# Designing a binder around an arginine in a glyoxalase

An arginine on a β-strand gives this site its character: it is a positive charge that a binder can answer with an acid. The target is a glyoxalase from Gammaproteobacteria, and the binder is a small single-domain protein. Every structure here, and every verdict on binding, comes from computation and not from an experiment.

Target sequence: MIEINGIAHLGIRIANFDRSIGFYRSLGFELTRDDPAEGVVVLSHPSGVVLNLLDSATSDNGNRNILMDEEQLYPGLTHIALQVADIVTAQREITALGLVITEGPVRFGDGSVSIFFRDPDRNVIELTQPQDNTI

Starting binder: EEYSPDFPPIDPEVAREFEKALRKVRTKKEFYAVADRVEAYMRRQGFTVEVEEPDGGASYSNRFTLRRDGKIWILYVMESGLYN

A model of the two together, with the target as the first chain:
Amino acid sequence: MIEINGIAHLGIRIANFDRSIGFYRSLGFELTRDDPAEGVVVLSHPSGVVLNLLDSATSDNGNRNILMDEEQLYPGLTHIALQVADIVTAQREITALGLVITEGPVRFGDGSVSIFFRDPDRNVIELTQPQDNTI
Amino acid sequence: EEYSPDFPPIDPEVAREFEKALRKVRTKKEFYAVADRVEAYMRRQGFTVEVEEPDGGASYSNRFTLRRDGKIWILYVMESGLYN
């Protein structure tokens, strides 16, 4: 049995480092490593969430998500969900940052409430307030 | 008019049929076909229906604003199901 002890990081190809660093800093991430030899920037959040931003991307994606903006529902990783304690506060903060909430607030069947928006490369970001008590 | 935080008053059997249809959707065109059926049903139940297609969450969705008897409900029709 393979013993997995958690998520180490999420890898994201990006078109522009400054733009993506600025975006994720506005969500509370901090730059903790810049490795130009490897073409990677590491952003860390106090919650323990870690992002590896990779510059190995084409710059001509036409401002669209090659999975989520497609006509067909292809299989793939669709979004990142980040947990928040209070979705109302989160919604207010996202709006104050000038970001567009693309969906929500939505209450799901498990009692969680989420809002969605896009990062600069149109990756889907979910902020979710879980139900305090699991069924 | 007063917003309701509750799930809209939909016949539970009808809601289950719509959710079964949504689980079979594989394209945007198929999604719109189901969403149109939900809209037609809600109008037949006496609701005024306003439909928005937001710039997407984790799936395809239409946001329905449903008005009847001085009350407003929000219904999200999504590929994963019906939500409020």

The arginine is the target's R122. In the starting model, the binder's D55 forms a salt bridge with it, while also sitting near a like charge, the target's D69. Around this pair, binder loops reach the target's E71 and L73, and binder strands run past its E103, V106, R107 and F108. Each variant below changes the best design so far, the incumbent.

## The acidic loop and its neighbouring strands

What happens when the loop's acid grows longer and its tyrosine becomes a tryptophan? The variant carries D55E, Y60W and F64L. D55 bridges to the target's R122 and touches T102; Y60 hydrogen-bonds to the backbone of E71 and rests on L73; F64, on a strand, has no steady target contact.

Prediction: the modelled interface improves greatly, and all three mutations carry forward. E55 and W60 keep essentially the old contacts, while the neighbouring G56 gains a backbone hydrogen bond with T102. The added reach of E55 and the larger ring of W60 may both help, but the contacts don't separate their shares.

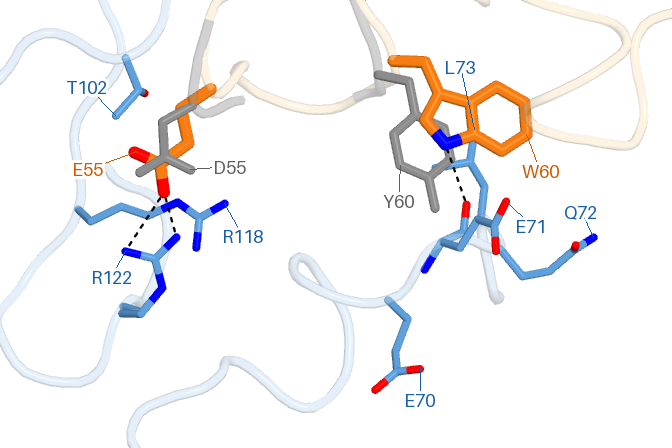
D55E and Y60W near the target's E71, L73, T102 and R122, with old side chains gray, new ones orange and target residues blue. Dashes in these pictures mark polar contacts in a single prediction; the text follows the consensus of the predictions, so the two can differ.

Can the strands facing E103 and V106 take more polar side chains? This variant combines S61E, Y76H and Y83D. S61 hydrogen-bonds to the target's E103, Y76 lies against E103, P105 and V106, and Y83 covers V106, R107 and F108.

Prediction: computed binding goes down sharply, and the incumbent stays. The model settles on no reliable placement, so there are no new contacts to read. A likely problem is charge: E61 would bring an acid towards E103, and D83 would put one beside V106 and F108.

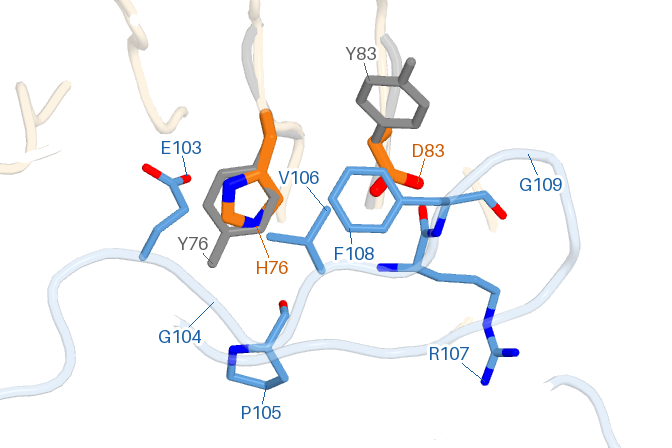
Y76H and Y83D, laid onto the earlier design's pose, near the target's E103, P105, V106 and F108.

Does the loop need its negative charge? Here E55K reverses it, alongside K28P on a helix. E55 bridges to the target's R122 and holds T102; K28 lies against E71.

Prediction: the variant comes out far behind, with its position on the target unresolved. The incumbent remains. K55 would place a positive charge near R122, which probably repels it, though K28P may contribute.

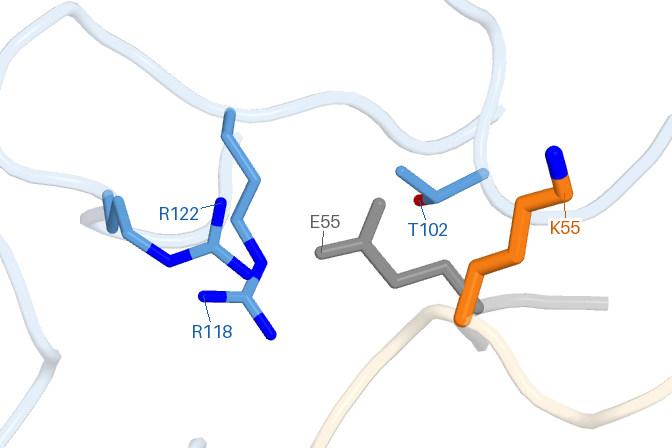
E55K near the target's T102, R118 and R122.

What if position 55 is greasy instead? E55L removes the acid that meets the target's R122, and S61A removes the hydroxyl that bonds to E103.

Prediction: the effect is strongly negative, again without a trustworthy pose, and neither mutation is kept. Leucine cannot form a salt bridge and alanine's side chain cannot hydrogen-bond, so both losses plausibly matter.

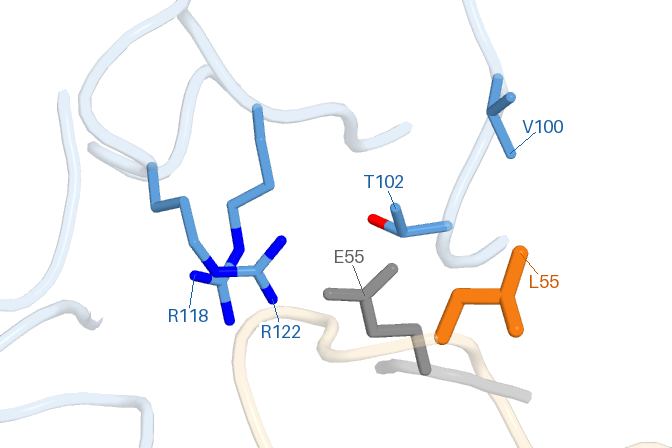
E55L near the target's V100, T102, R118 and R122.

Does the same leucine fare differently with other neighbours? E55L returns with G56A and S61T. G56 bonds to the target's T102 through its backbone, and S61 still bonds to E103.

Prediction: the modelled interface deteriorates badly, and the incumbent holds. This time the binder shifts. L55 settles on V100, A56 bonds to R122 through its backbone, and T61 touches E103 without the hydrogen bond. W60 also loses its bond to E71. The missing acid at 55 is a likely part of the cost.

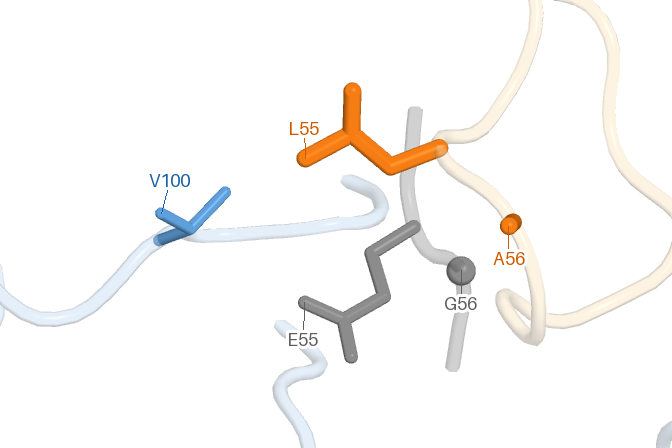
E55L and G56A near the target's V100, with the old binder laid onto the new pose.

## The small residues near F116

Is there room for a side chain at G57? The variant pairs G57Q with E79D. G57 only grazes the target's M68, E103, F116 and V124, while E79 rests on L73.

Prediction: the variant falls far behind, so both mutations are dropped. Q57 gains a backbone hydrogen bond to R118, but E55 loses its hold on T102, and D79 hardly reaches L73. Glutamine is much bulkier than glycine and may push the loop out of place.

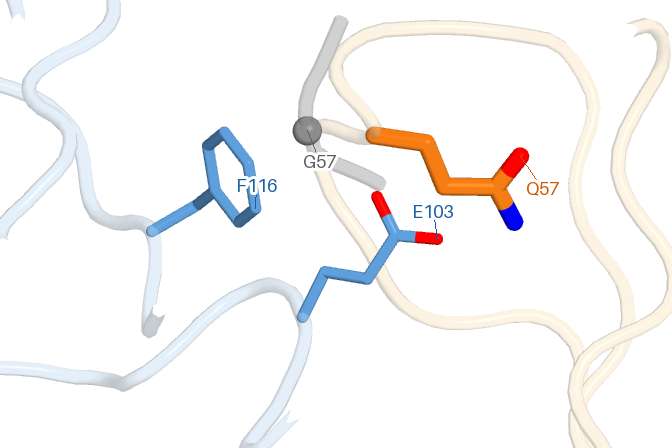
G57Q near the target's E103 and F116.

Can larger side chains fill the space around A58? The mutations are P54E, A58Q and S61L. P54 brushes the target's T102 and E103, A58 brushes M68, H79 and F116, and S61 bonds to E103.

Prediction: computed binding drops heavily, no dependable pose emerges, and the incumbent is unchanged. L61 cannot make the serine's hydrogen bond to E103, which may be one cause among several.

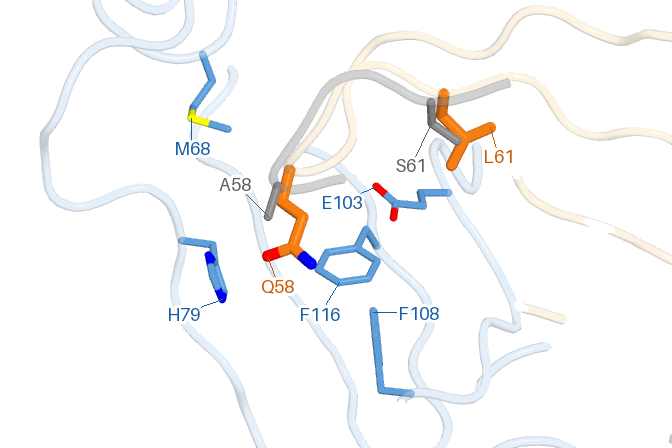
A58Q and S61L near the target's H79, E103, F108 and F116.

How much does the hydroxyl of Y76 matter? Y76F removes it, together with K28Y and P54Y. Y76 hydrogen-bonds to the backbone of the target's P105, K28 lies against E71, and P54 lightly touches T102 and E103.

Prediction: a large loss, with the pose left uncertain and nothing carried forward. F76 cannot replace the bond to P105, and Y28 gives up a positive charge beside E71; either could contribute.

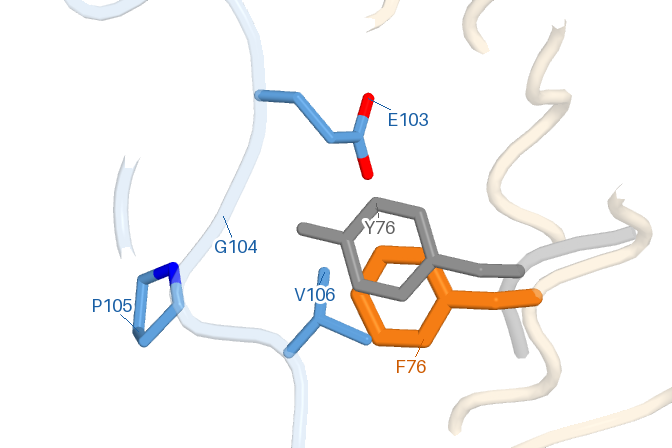
Y76F near the target's E103, P105 and V106.

## The last strand, along R107

Would a bigger aromatic ring suit position 83? Y83W comes with K28A and S61E. Y83 covers the target's V106, R107 and F108, K28 sits on E71, and S61 bonds to E103.

Prediction: the variant ranks far below the incumbent, which stays, and its placement is unclear. The charge changes look unfavorable: A28 no longer offers E71 a positive partner, and E61 would face E103 with another acid. The tryptophan's own share is unknown.

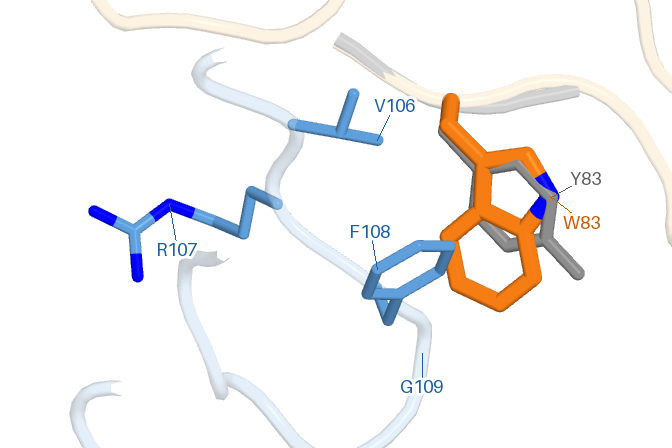
Y83W, laid onto the earlier design's pose, near the target's V106, R107 and F108.

What if position 55 keeps its polarity but loses its charge? E55Q is joined by A58K and Y76R. E55 bridges to the target's R122, A58 grazes F116, and Y76 bonds to the backbone of P105.

Prediction: the modelled interface deteriorates, though less drastically, and the incumbent survives. K58 reaches F108 and F116, and R76 keeps the bond to P105, yet Q55 scarcely meets T102. Neutral glutamine cannot form the salt bridge, a probable reason for the decline.

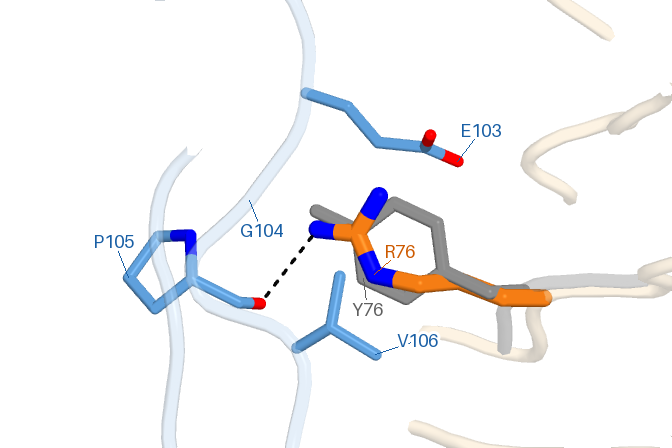
Y76R near the target's E103, G104, P105 and V106.

How do the binder's last two residues respond to longer side chains? The variant has Y83W and N84Q, plus R26K. Y83 covers the target's V106, R107 and F108, N84 pairs backbone to backbone with R107, and R26 bonds to Q72 through its backbone.

Prediction: it comes out behind, and the mutations are set aside. W83 still covers V106 and F108 and adds G109, but the backbone bonds of residues 26 and 84 disappear. The larger side chains may disturb the end of the strand.

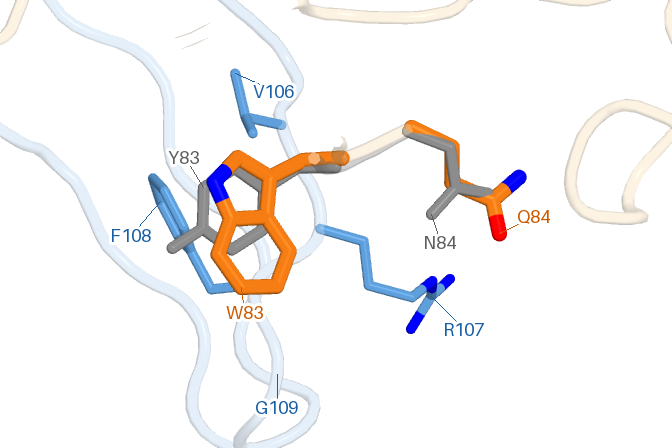
Y83W and N84Q near the target's V106, R107, F108 and G109.

Can tryptophan at the end work while the backbone pairing holds? N84W is tried with P54L. N84 pairs with the target's R107, and P54 lightly touches T102 and E103.

Prediction: computed binding goes down, and the incumbent stands. W84 keeps the pairing and also covers R107, while L54 leans on E103. Elsewhere, E55 loses its backbone bond with T102. That loss may outweigh the local gains, but the contacts don't settle it.

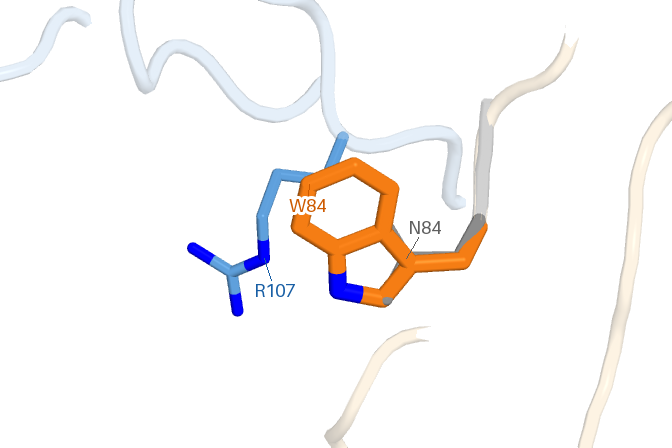
N84W near the target's R107.

## From E103 across to L73

Does histidine at 76 behave differently in new company? Y76H is paired with E79L. Y76 touches the target's E103, P105 and V106 and bonds to the backbone of P105; E79 rests on L73.

Prediction: the variant comes out ahead, so H76 and L79 join the incumbent. H76 keeps the P105 bond and adds one to E103, while L79 only skims L73. The new polar contact with E103 is a plausible benefit, though E79L could also contribute.

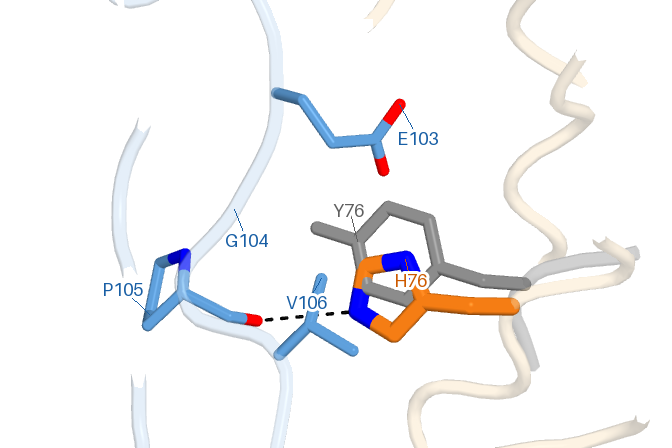
Y76H near the target's E103, P105 and V106.

Is the shorter acid good enough now? E55D is combined with P54R and A58F. E55 bridges to the target's R118 and R122 and holds T102, while P54 and A58 make only light contacts.

Prediction: the effect is negative, and the incumbent is kept. R54 bonds to the backbone of I101 and T102, and F58 covers H79, F108 and F116. D55, however, keeps only the bridge to R118 and loses T102. Its shorter side chain may explain this, although the new neighbours could also move it.

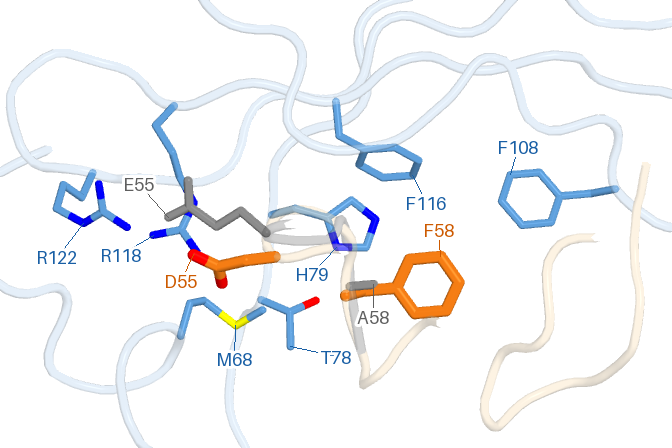
E55D and A58F near the target's H79, F108, F116, R118 and R122.

Can the rim of the site accept small greasy residues while 83 turns acidic? The mutations are P54V, L79V and Y83D. P54 and L79 make light contacts, and Y83 covers the target's V106, R107 and F108.

Prediction: the modelled interface worsens severely, with no settled pose, and the incumbent continues. D83 swaps an aromatic ring for a small charged group beside V106 and F108, a likely liability.

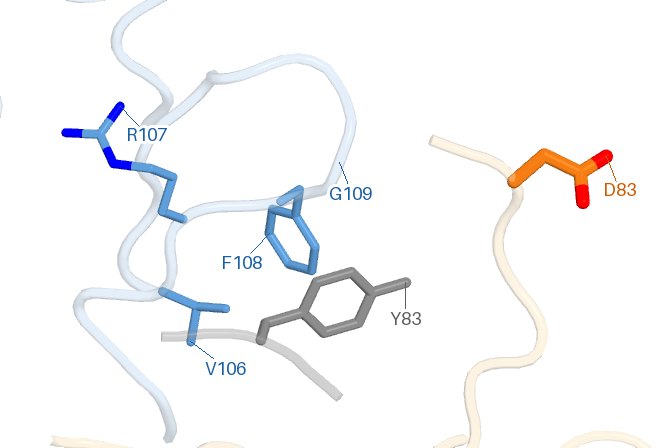
Y83D, laid onto the earlier design's pose, near the target's V106, R107 and F108.

Would a positive charge at 61 suit the target's E103? S61R is tested with N84F. S61 bonds to E103, and N84 pairs with the backbone of R107.

Prediction: the variant lands far behind, and its pose cannot be trusted. Opposite charges should attract, so charge alone doesn't explain the result; the bulk of both new side chains may be the difficulty.

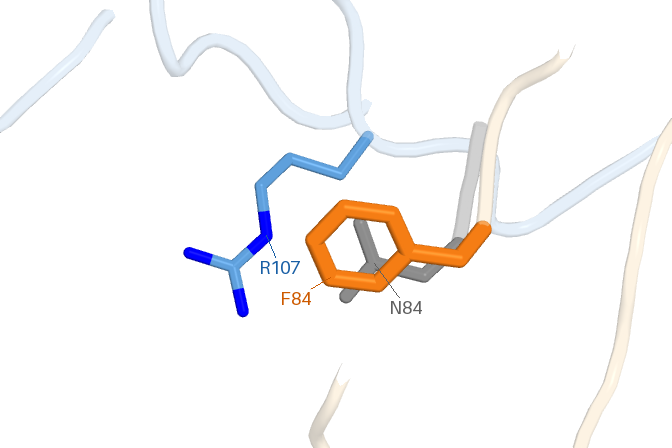
N84F near the target's R107.

## What this target wants from a binder

The best design overall is the incumbent with D55E, Y60W, F64L, Y76H and E79L, predicted to be far better than the start.

Final binder: EEYSPDFPPIDPEVAREFEKALRKVRTKKEFYAVADRVEAYMRRQGFTVEVEEPEGGASWSNRLTLRRDGKIWILHVMLSGLYN

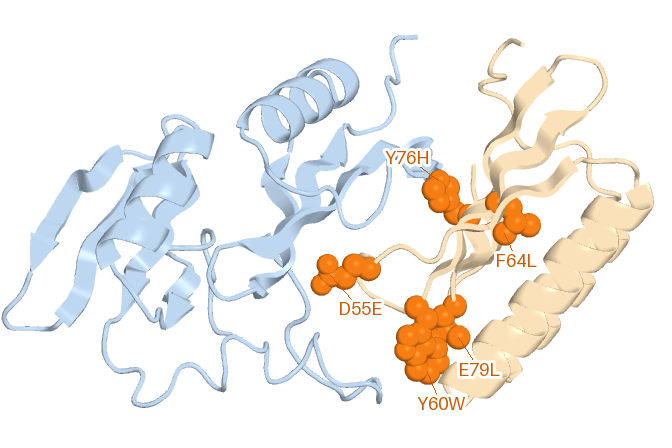
The whole final complex, with the target pale blue, the binder pale orange and the side chains that differ from the start as orange spheres.

No mutation was tested alone, so these lessons are what the predictions favor, not proven rules. The clearest concerns position 55: it calls for an acid facing the target's R118 and R122, preferably glutamate. Lysine, leucine and glutamine all appear in losing variants, as does a return to aspartate.

Position 61 favors a small serine that can hydrogen-bond to the target's E103; every replacement tried there came in a losing combination. Position 76 favors a side chain that bonds to the backbone of P105, with histidine also reaching E103. Position 83 favors tyrosine over V106, R107 and F108, and N84 is best left to pair with R107. At the other edge, W60 suits E71 and L73, and K28 gives E71 a positive neighbour.

The loop from 54 to 58 seems to prefer its proline, glycines and alanine, even when bulkier residues gain contacts. The things to avoid are losing the acid at 55, adding acids near E103 or in place of Y83, and trading the loop's backbone bonds with T102 for extra side-chain contact. Position 79 remains open: leucine is in the best design, but its separate effect is unknown.